The target is a DNA-binding MarR family transcriptional regulator from Actinomycetota, possibly just one domain of it.

Target sequence: MGTSGLSELSEHQAAVWARYQRMRVLLAGRLGRELAARTGLSEADFEILTALAESPDGDGVRALTLRCGLEWEKSRLSHQLRRMEQRGLVVRCECAEDNRGAVVRITEHGRELAAEAKRCHDEAVRRYVADALTAEQLDALGEIADAVLRRLPR

Starting minibinder: MSKLERQEEKFESIKADFEILEKFGARDPSHELESIAFRAVDLLDEIAGGSLDREKIFDKLDEMSDDEKFDFPGELVEELARELEKLAQ

Predicted structure:
Amino acid sequence: MGTSGLSELSEHQAAVWARYQRMRVLLAGRLGRELAARTGLSEADFEILTALAESPDGDGVRALTLRCGLEWEKSRLSHQLRRMEQRGLVVRCECAEDNRGAVVRITEHGRELAAEAKRCHDEAVRRYVADALTAEQLDALGEIADAVLRRLPR
Amino acid sequence: MSKLERQEEKFESIKADFEILEKFGARDPSHELESIAFRAVDLLDEIAGGSLDREKIFDKLDEMSDDEKFDFPGELVEELARELEKLAQ
């Protein structure tokens, strides 16, 4: 009865984890495909547009603030914003007051697509997750998520 | 932590994330595969001393089919493994 066996997943734990990972990956793919089909947006586009739309600041959001809030690499955010600007979803402006880098603003076109994307996302979550579960199972899912999140570093 | 140790840590994280998607994915793409490719290219560029034309690589990735998007990150992971192995020698 060595302790090394306690550091590995049991067969049951591994099987449950594999089912969760399969669900997570396949669900994310389905949601992303439906979002793209309806709006042309990636999930990455949607995350950025959501963050911008939720900002109380009509002057936009600094790129550094977006990066930190999303916890993305600088290069990933920079490239994503360039792609989105080319598609007319956002604009980047130099902040004249402090010269510390770009401020990102959502365009009217970006707002329209973000709103449609939110509807698409909510409909898909309802169809594939909420409607597939009983009320008790949905509550349990939330409790399971909370339990795991409490163990994660801030 | 040494520069090489940080690079190896980044590689192991990239590899682990890719292996989950490879094992369980339906080859239906995701910004997750794209994220892996970005992280891999950034690390390759770091190893290469900043000499890669990253934006050209990223633009190419934007144009890939779903099958190509699924395969390309694995190719990058293999290239990273080779490059880090050279640095460790």
């Amino acid at each position: 009865m060595g302790t090394s066996g306690l550091s590995e997943l049991s067969e049951h734990q591994a099987a449950v984890w594999a089912r969760y990972q399969r669900m997570r990956v396949l669900l994310a793919g389905r949601l992303g495909r439906e979002l793209a089909a309806r709006t042309g947006l990636s999930e990455a586009d949607f995350e950025i547009l959501t963050a911008l739309a939720e900002s109380p600041d009509g002057d936009g959001v600094r790129a550094l603030t977006l990066r930190c809030g999303l916890e993305w690499e600088k290069s990933r955010l920079s490239h994503q914003l360039r792609r989105m600007e080319q598609r007319g979803l956002v604009v980047r402006c130099e902040c004249a007051e402090d010269n510390r880098g770009a401020v990102v603003r959502i365009t009217e076109h970006g707002r329209e697509l973000a709103a449609e994307a939110k509807r698409c996302h909510d409909e898909a979550v309802r169809r594939y997750v909420a409607d597939a579960l009983t009320a008790e199972q949905l509550d349990a899912l939330g409790e399971i998520a909370d339990a795991v999140l409490r163990r994660l570093p801030r | 932590m040494s520069k090489l140790e940080r690079q190896e840590e980044k590689f192991e994280s990239i590899k682990a994330d890719f292996e989950i998607l490879e094992k369980f994915g339906a080859r239906d793409p995701s910004h997750e595969l794209e994220s892996i490719a970005f992280r891999a290219v950034d690390l390759l560029d770091e190893i290469a001393g900043g000499s890669l034309d990253r934006e050209k690589i990223f633009d190419k990735l934007d144009e890939m089919s779903d099958d190509e998007k699924f395969d390309f990150p694995g190719e990058l992971v293999e290239e990273l493994a080779r490059e880090l192995e050279k640095l460790a020698q």

None of these binders has been made or assayed; every structure and outcome is a computed prediction.

## Candidate 1

Asp42→Gln, in the binder's second helix, ranks lower than the starting design. The aspartate hydrogen-bonds to the target's Ser75, and a longer, neutral amide may fit there less well. The mutant cannot be placed reliably on the target, so that remains a guess.

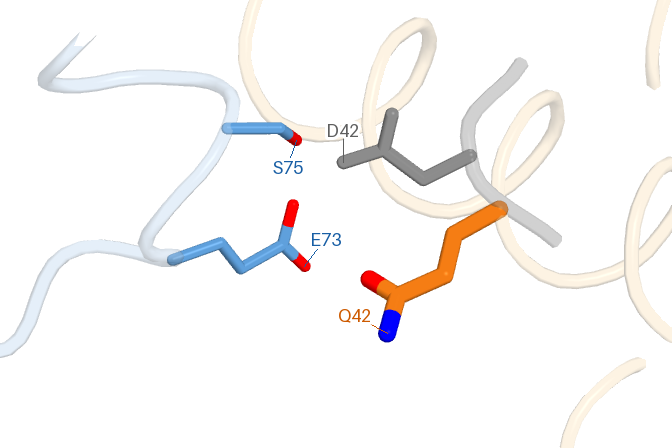
Asp42→Gln beside the target's Glu73 and Ser75, with the old side chain gray, the new one orange and target residues blue. In every panel, a dashed line is a polar contact in that particular model; the text counts only contacts that most of the models share.

## Candidate 2

With Gly25→Leu and Ala26→Phe, in the loop after the binder's first helix, the design ranks lower. Gly25 grazes the target's Val25 and Leu26, and Ala26 grazes Leu26. The mutant's placement is uncertain; added bulk or the loss of glycine's flexibility could be responsible.

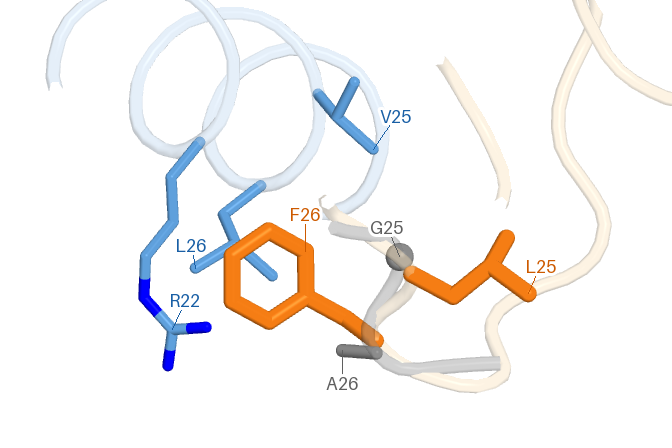
Gly25→Leu and Ala26→Phe overlaid on the earlier pose, near the target's Arg22, Val25 and Leu26.

## Candidate 3

Ser35→Asp, in the second helix, ranks lower. The serine rests against the target's Arg76, so a carboxylate looks like a natural partner. Yet no dependable binding mode emerges, and the contacts offer no explanation.

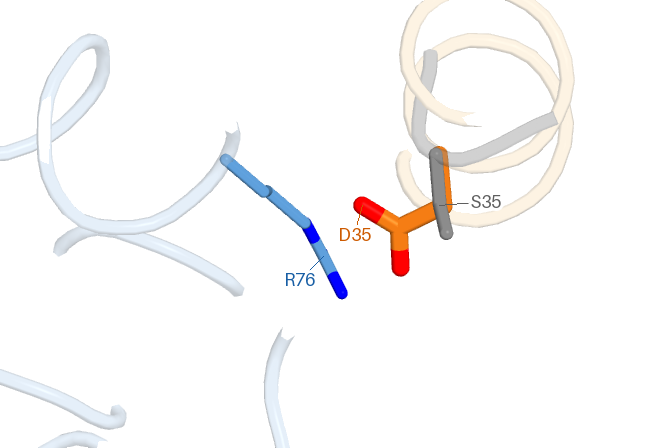
Ser35→Asp overlaid on the earlier pose, beside the target's Arg76.

## Candidate 4

Ser35→Tyr ranks about level with the incumbent, still the starting design, which stays. The ring keeps the contact with the target's Arg76 and also reaches Glu73. There seems to be room here, but little reward for filling it.

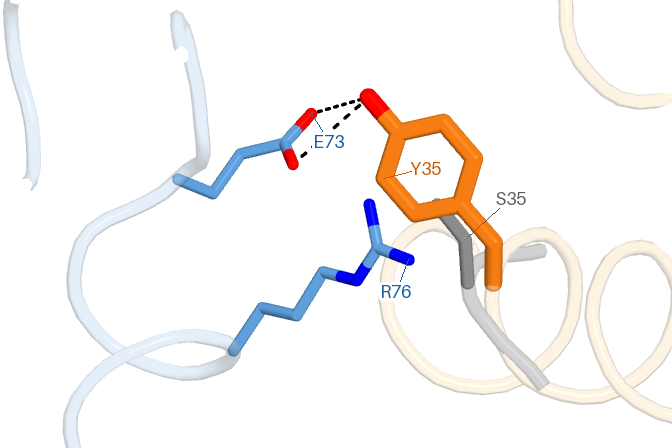
Ser35→Tyr with the target's Glu73 and Arg76.

## Candidate 5

Pro29→Ala in the loop, together with Ser35→Asn, ranks higher and becomes the incumbent. Ala29 brushes the target's Gly29, as the proline did, and now Val25 too, while the binder's Ala26 settles against Val25. Asn35 touches the target's Arg76 more lightly than serine did. A loop freed of proline may seat better, but neither mutation can be credited alone.

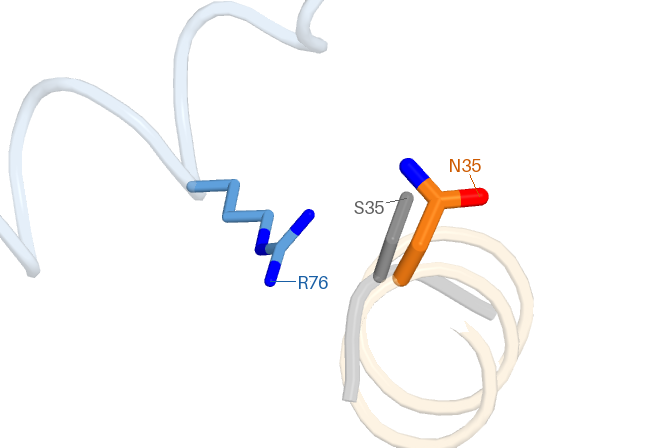
Ser35→Asn beside the target's Arg76.

## Candidate 6

His31→Asn, early in the second helix, ranks far higher and is carried forward. The histidine lies against the target's Glu43, Ala44, Glu47 and Trp72, and hydrogen-bonds to Glu47 and Arg76. Asparagine keeps those bonds, including a backbone one with Arg76, and the Glu43 contact, but gives up Ala44 and Trp72. A compact amide that can both donate and accept hydrogen bonds probably serves the same polar partners with less crowding.

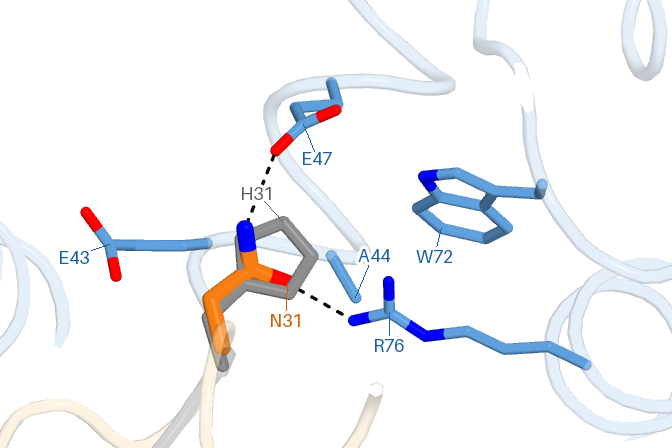
His31→Asn among the target's Glu43, Ala44, Glu47, Trp72 and Arg76.

## Candidate 7

Combining Glu34→Ile in the second helix with Asp59→Glu in the third gives a design that ranks far lower. Glu34's salt bridge to the target's Arg76 and Asp59's to Arg82 both dwindle to glancing contacts, even though Glu59 keeps its charge. The binder's Phe24 also leaves the target's Val25, and Asn31 loses its backbone hydrogen bond with Arg76. The broken ion pairs are the likely cost, in unknown shares.

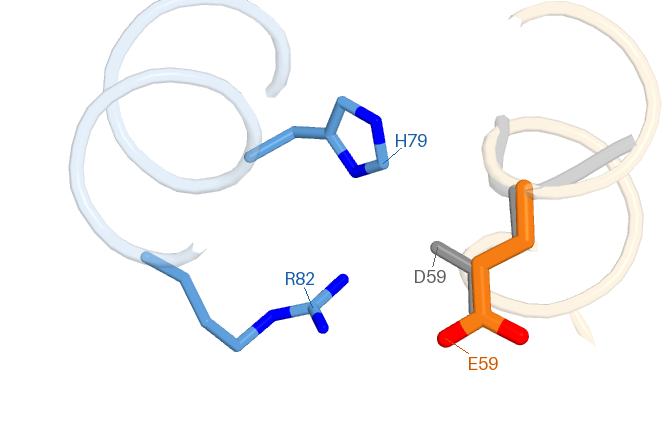
Asp59→Glu near the target's His79 and Arg82.

## Candidate 8

Phe38→Gln, midway along the second helix, ranks far lower. The phenyl ring lies across the target's Ser75, Arg76 and His79, and the mutant has no trustworthy placement. A flexible polar chain presumably cannot replace that broad, flat surface.

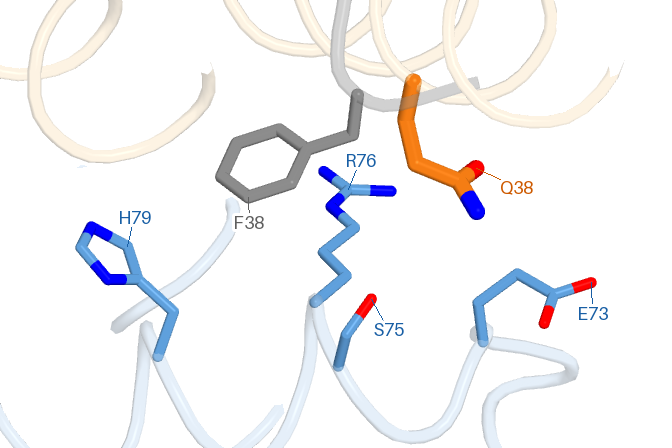
Phe38→Gln with the target's Glu73, Ser75, Arg76 and His79.

## Candidate 9

Ile20→Leu, in the first helix, leaves the ranking essentially unchanged and is not kept. Both isomers lean on the target's Gln21, which appears indifferent to where the chain branches.

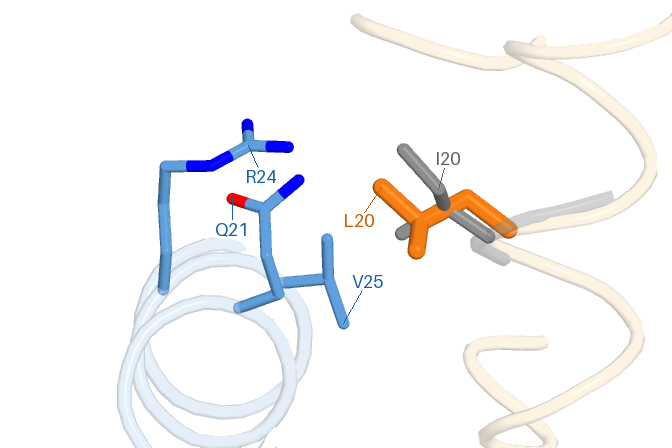
Ile20→Leu near the target's Gln21, Arg24 and Val25.

## Candidate 10

Asp28→Asn in the loop, paired with Phe38→Thr, ranks far lower. Asn28 still sits against the target's Gly29 and Arg33 but lacks the charge for aspartate's salt bridge to Arg33. Thr38 only skims the target's Arg76, abandoning Ser75 and His79. Candidate 8 suggests that losing the ring could suffice, so the salt bridge's worth is unresolved.

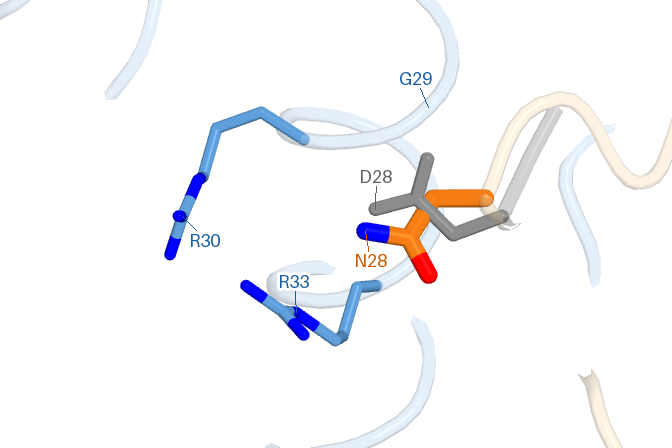
Asp28→Asn with the target's Gly29, Arg30 and Arg33.

## Candidate 11

After Leu21→Phe, in the first helix, the design ranks lower. Either side chain meets the target's Val25, and the binder's Asn35 even gains packing against Arg76. The contacts do not account for the drop, though the ring may fit less comfortably than leucine.

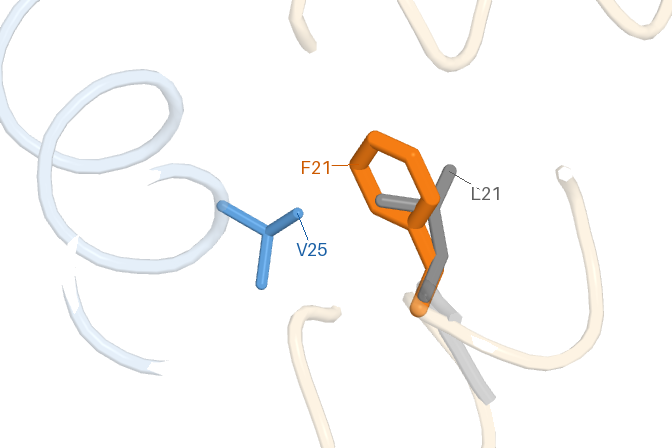
Leu21→Phe against the target's Val25.

## Candidate 12

Asp42→Arg ranks far lower. The aspartate sits near the target's like-charged Glu73, and arginine turns that apparent repulsion into a salt bridge. However, the hydrogen bond to the target's Ser75 disappears, and the binder's Phe58 loses its contact with that serine. Taken with candidate 1, this suggests that a short acceptor for Ser75 matters more than matching Glu73's charge.

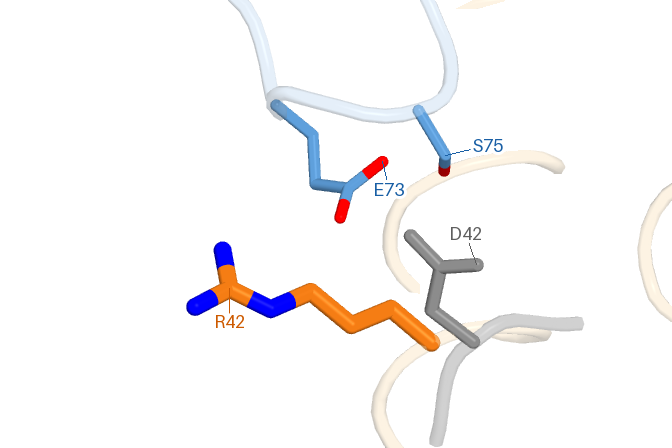
Asp42→Arg beside the target's Glu73 and Ser75.

## Candidate 13

Phe24→Ile, late in the first helix, ranks lower. Phenylalanine spans the target's Ala18, Gln21, Arg22 and Val25. Isoleucine keeps Arg22 and Val25 and picks up Leu26, but releases Ala18 and Gln21, while the binder's Ala26 comes off Val25. The patch seems to need the ring's reach as well as its hydrophobicity.

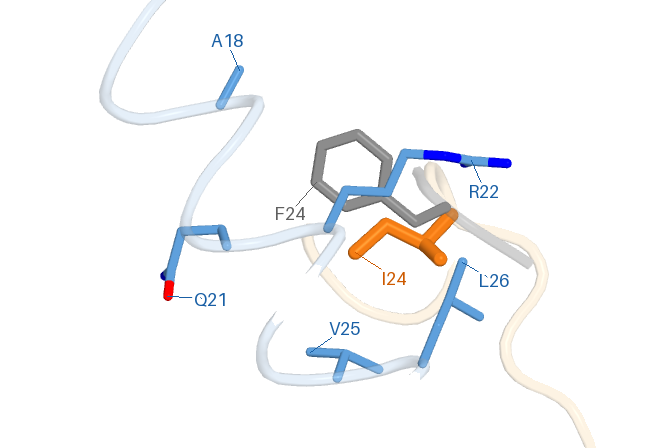
Phe24→Ile with the target's Ala18, Gln21, Arg22, Val25 and Leu26.

## Candidate 14

With Ile36→Arg, in the second helix, the design ranks far lower. Neither side chain makes lasting contact with the target, yet the binder shifts. Its Leu21 leaves the target's Val25, and its Phe24 leaves Gln21 and Arg22. New contacts, from the binder's Asp28, Glu34 and Asn35 to the target's Val25, Arg76 and Glu71 backbone respectively, evidently do not compensate. Ile36 may support the binder's own helix packing, which a charge would disturb.

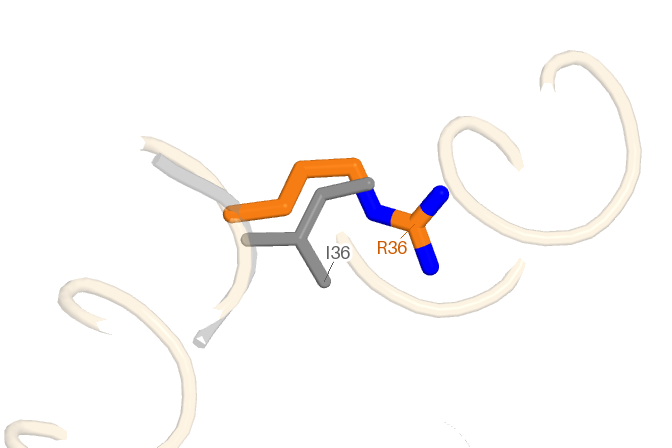
Ile36→Arg with the old binder overlaid on the new pose and no target residue close enough to draw.

## Candidate 15

Asp62→Glu, in the third helix, ranks lower. Aspartate nestles against the target's His79 and Arg83, hydrogen-bonding to the first and forming a salt bridge with the second. Glutamate merely rests on Arg83. The extra methylene probably carries the carboxylate past both partners.

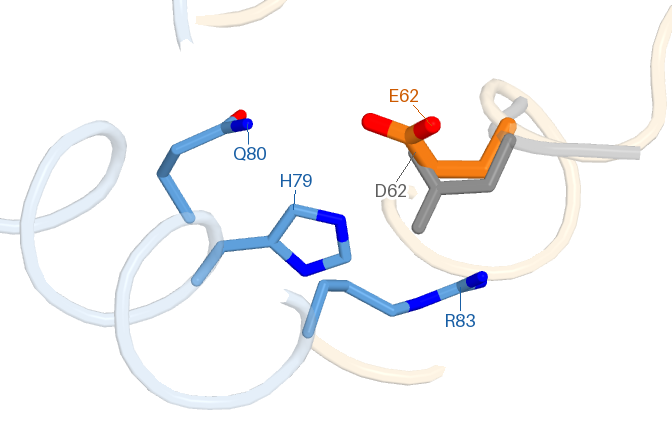
Asp62→Glu near the target's His79, Gln80 and Arg83.

## Candidate 16

Pro73→Ala, in the binder's fourth helix, ranks higher and takes over as the incumbent. Neither residue has a persistent target contact, so the interface does not explain the gain. Alanine favors helices and may steady the binder's fold.

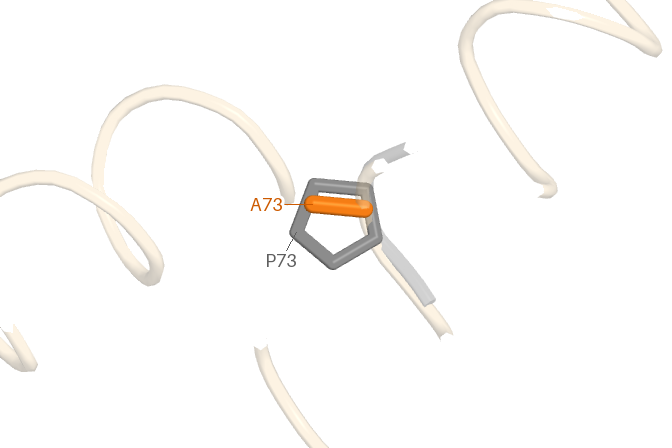
Pro73→Ala, with no target residue near enough to draw.

## Candidate 17

Ala29→Leu in the loop and Glu55→Trp in the third helix together rank far lower. Leu29 presses on the target's Val25, but the binder's Leu21 and Ala26 lose that valine, and its Phe24 loses Ala18. Trp55 lies against the target's Ser78 and His79, forfeiting glutamate's hydrogen bond to His79 and salt bridge to Arg82. At either site, added bulk may have cost more useful contacts than it made.

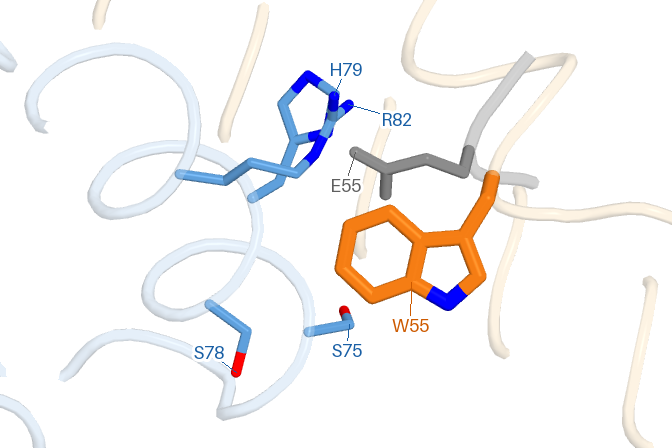
Glu55→Trp with the target's Ser75, Ser78, His79 and Arg82.

## Candidate 18

Ile20→Tyr with Phe24→Tyr, both in the first helix, ranks far lower. Ile20 only grazes the target's Gln21, Arg24 and Val25 in the incumbent, whereas Tyr20 packs against Gln21. Tyr24 keeps the target's Ala18 and Arg22 but loses Gln21 and Val25, and the binder's Asp28 lifts off Gly29. The larger residue at 20 or the hydroxyl at 24 may be displacing the ring.

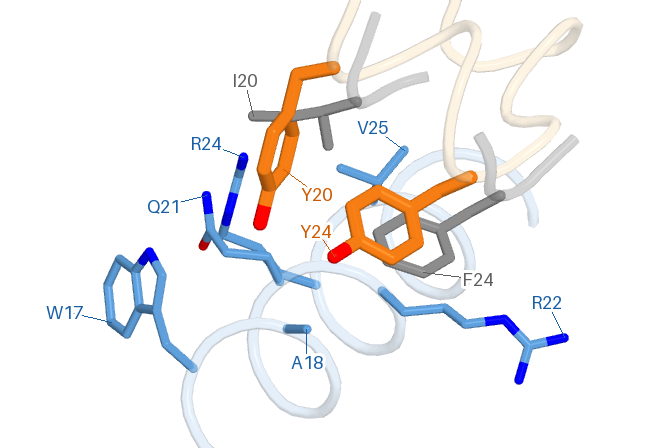
Ile20→Tyr and Phe24→Tyr with the target's Trp17, Ala18, Gln21, Arg22, Arg24 and Val25.

## What the target wants

The best design is candidate 16, carrying Pro29→Ala, His31→Asn, Ser35→Asn and Pro73→Ala. It ranks far higher than the start, and its interface is predicted with confidence.

Final sequence: MSKLERQEEKFESIKADFEILEKFGARDASNELENIAFRAVDLLDEIAGGSLDREKIFDKLDEMSDDEKFDFAGELVEELARELEKLAQ

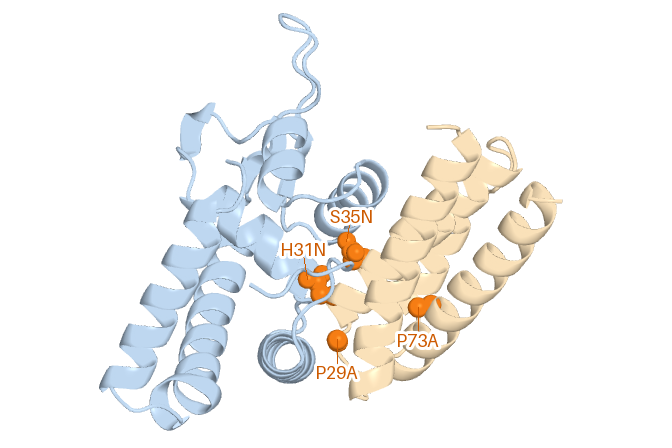
The final complex, with the target pale blue, the binder pale orange and side chains that differ from the start as orange spheres.

The predictions favor nonpolar packing at two sites: the binder's Leu21, Phe24 and Ala26 around the target's Val25, and its Phe38 and Phe58 over the target's Ser75 and His79. Phenylalanine is preferred at 24 and 38.

Around these, they favor polar side chains of the right length. The binder's Asn31, the clearest single gain, links the target's Glu47 and Arg76, and its Asp42 engages Ser75. Binder acids answer the target's arginines: Asp28 pairs with Arg33, Glu34 with Arg76, Glu55 with Arg82, Asp59 with Arg82 and Arg83, and Asp62 with Arg83. Of these acids, only Asp62 was changed alone. Binder positions 20 and 35 allow some latitude, and away from the interface Ile36 and Ala73 are worth keeping.

The predictions argue against longer side chains at 42 and 62, aspartate at 35, phenylalanine at 21, arginine at 36 and, less certainly, bulk in the loop. An extra contact or an appealing charge match is not in itself a sign of better predicted binding, especially when it displaces an existing hydrogen bond or ring contact.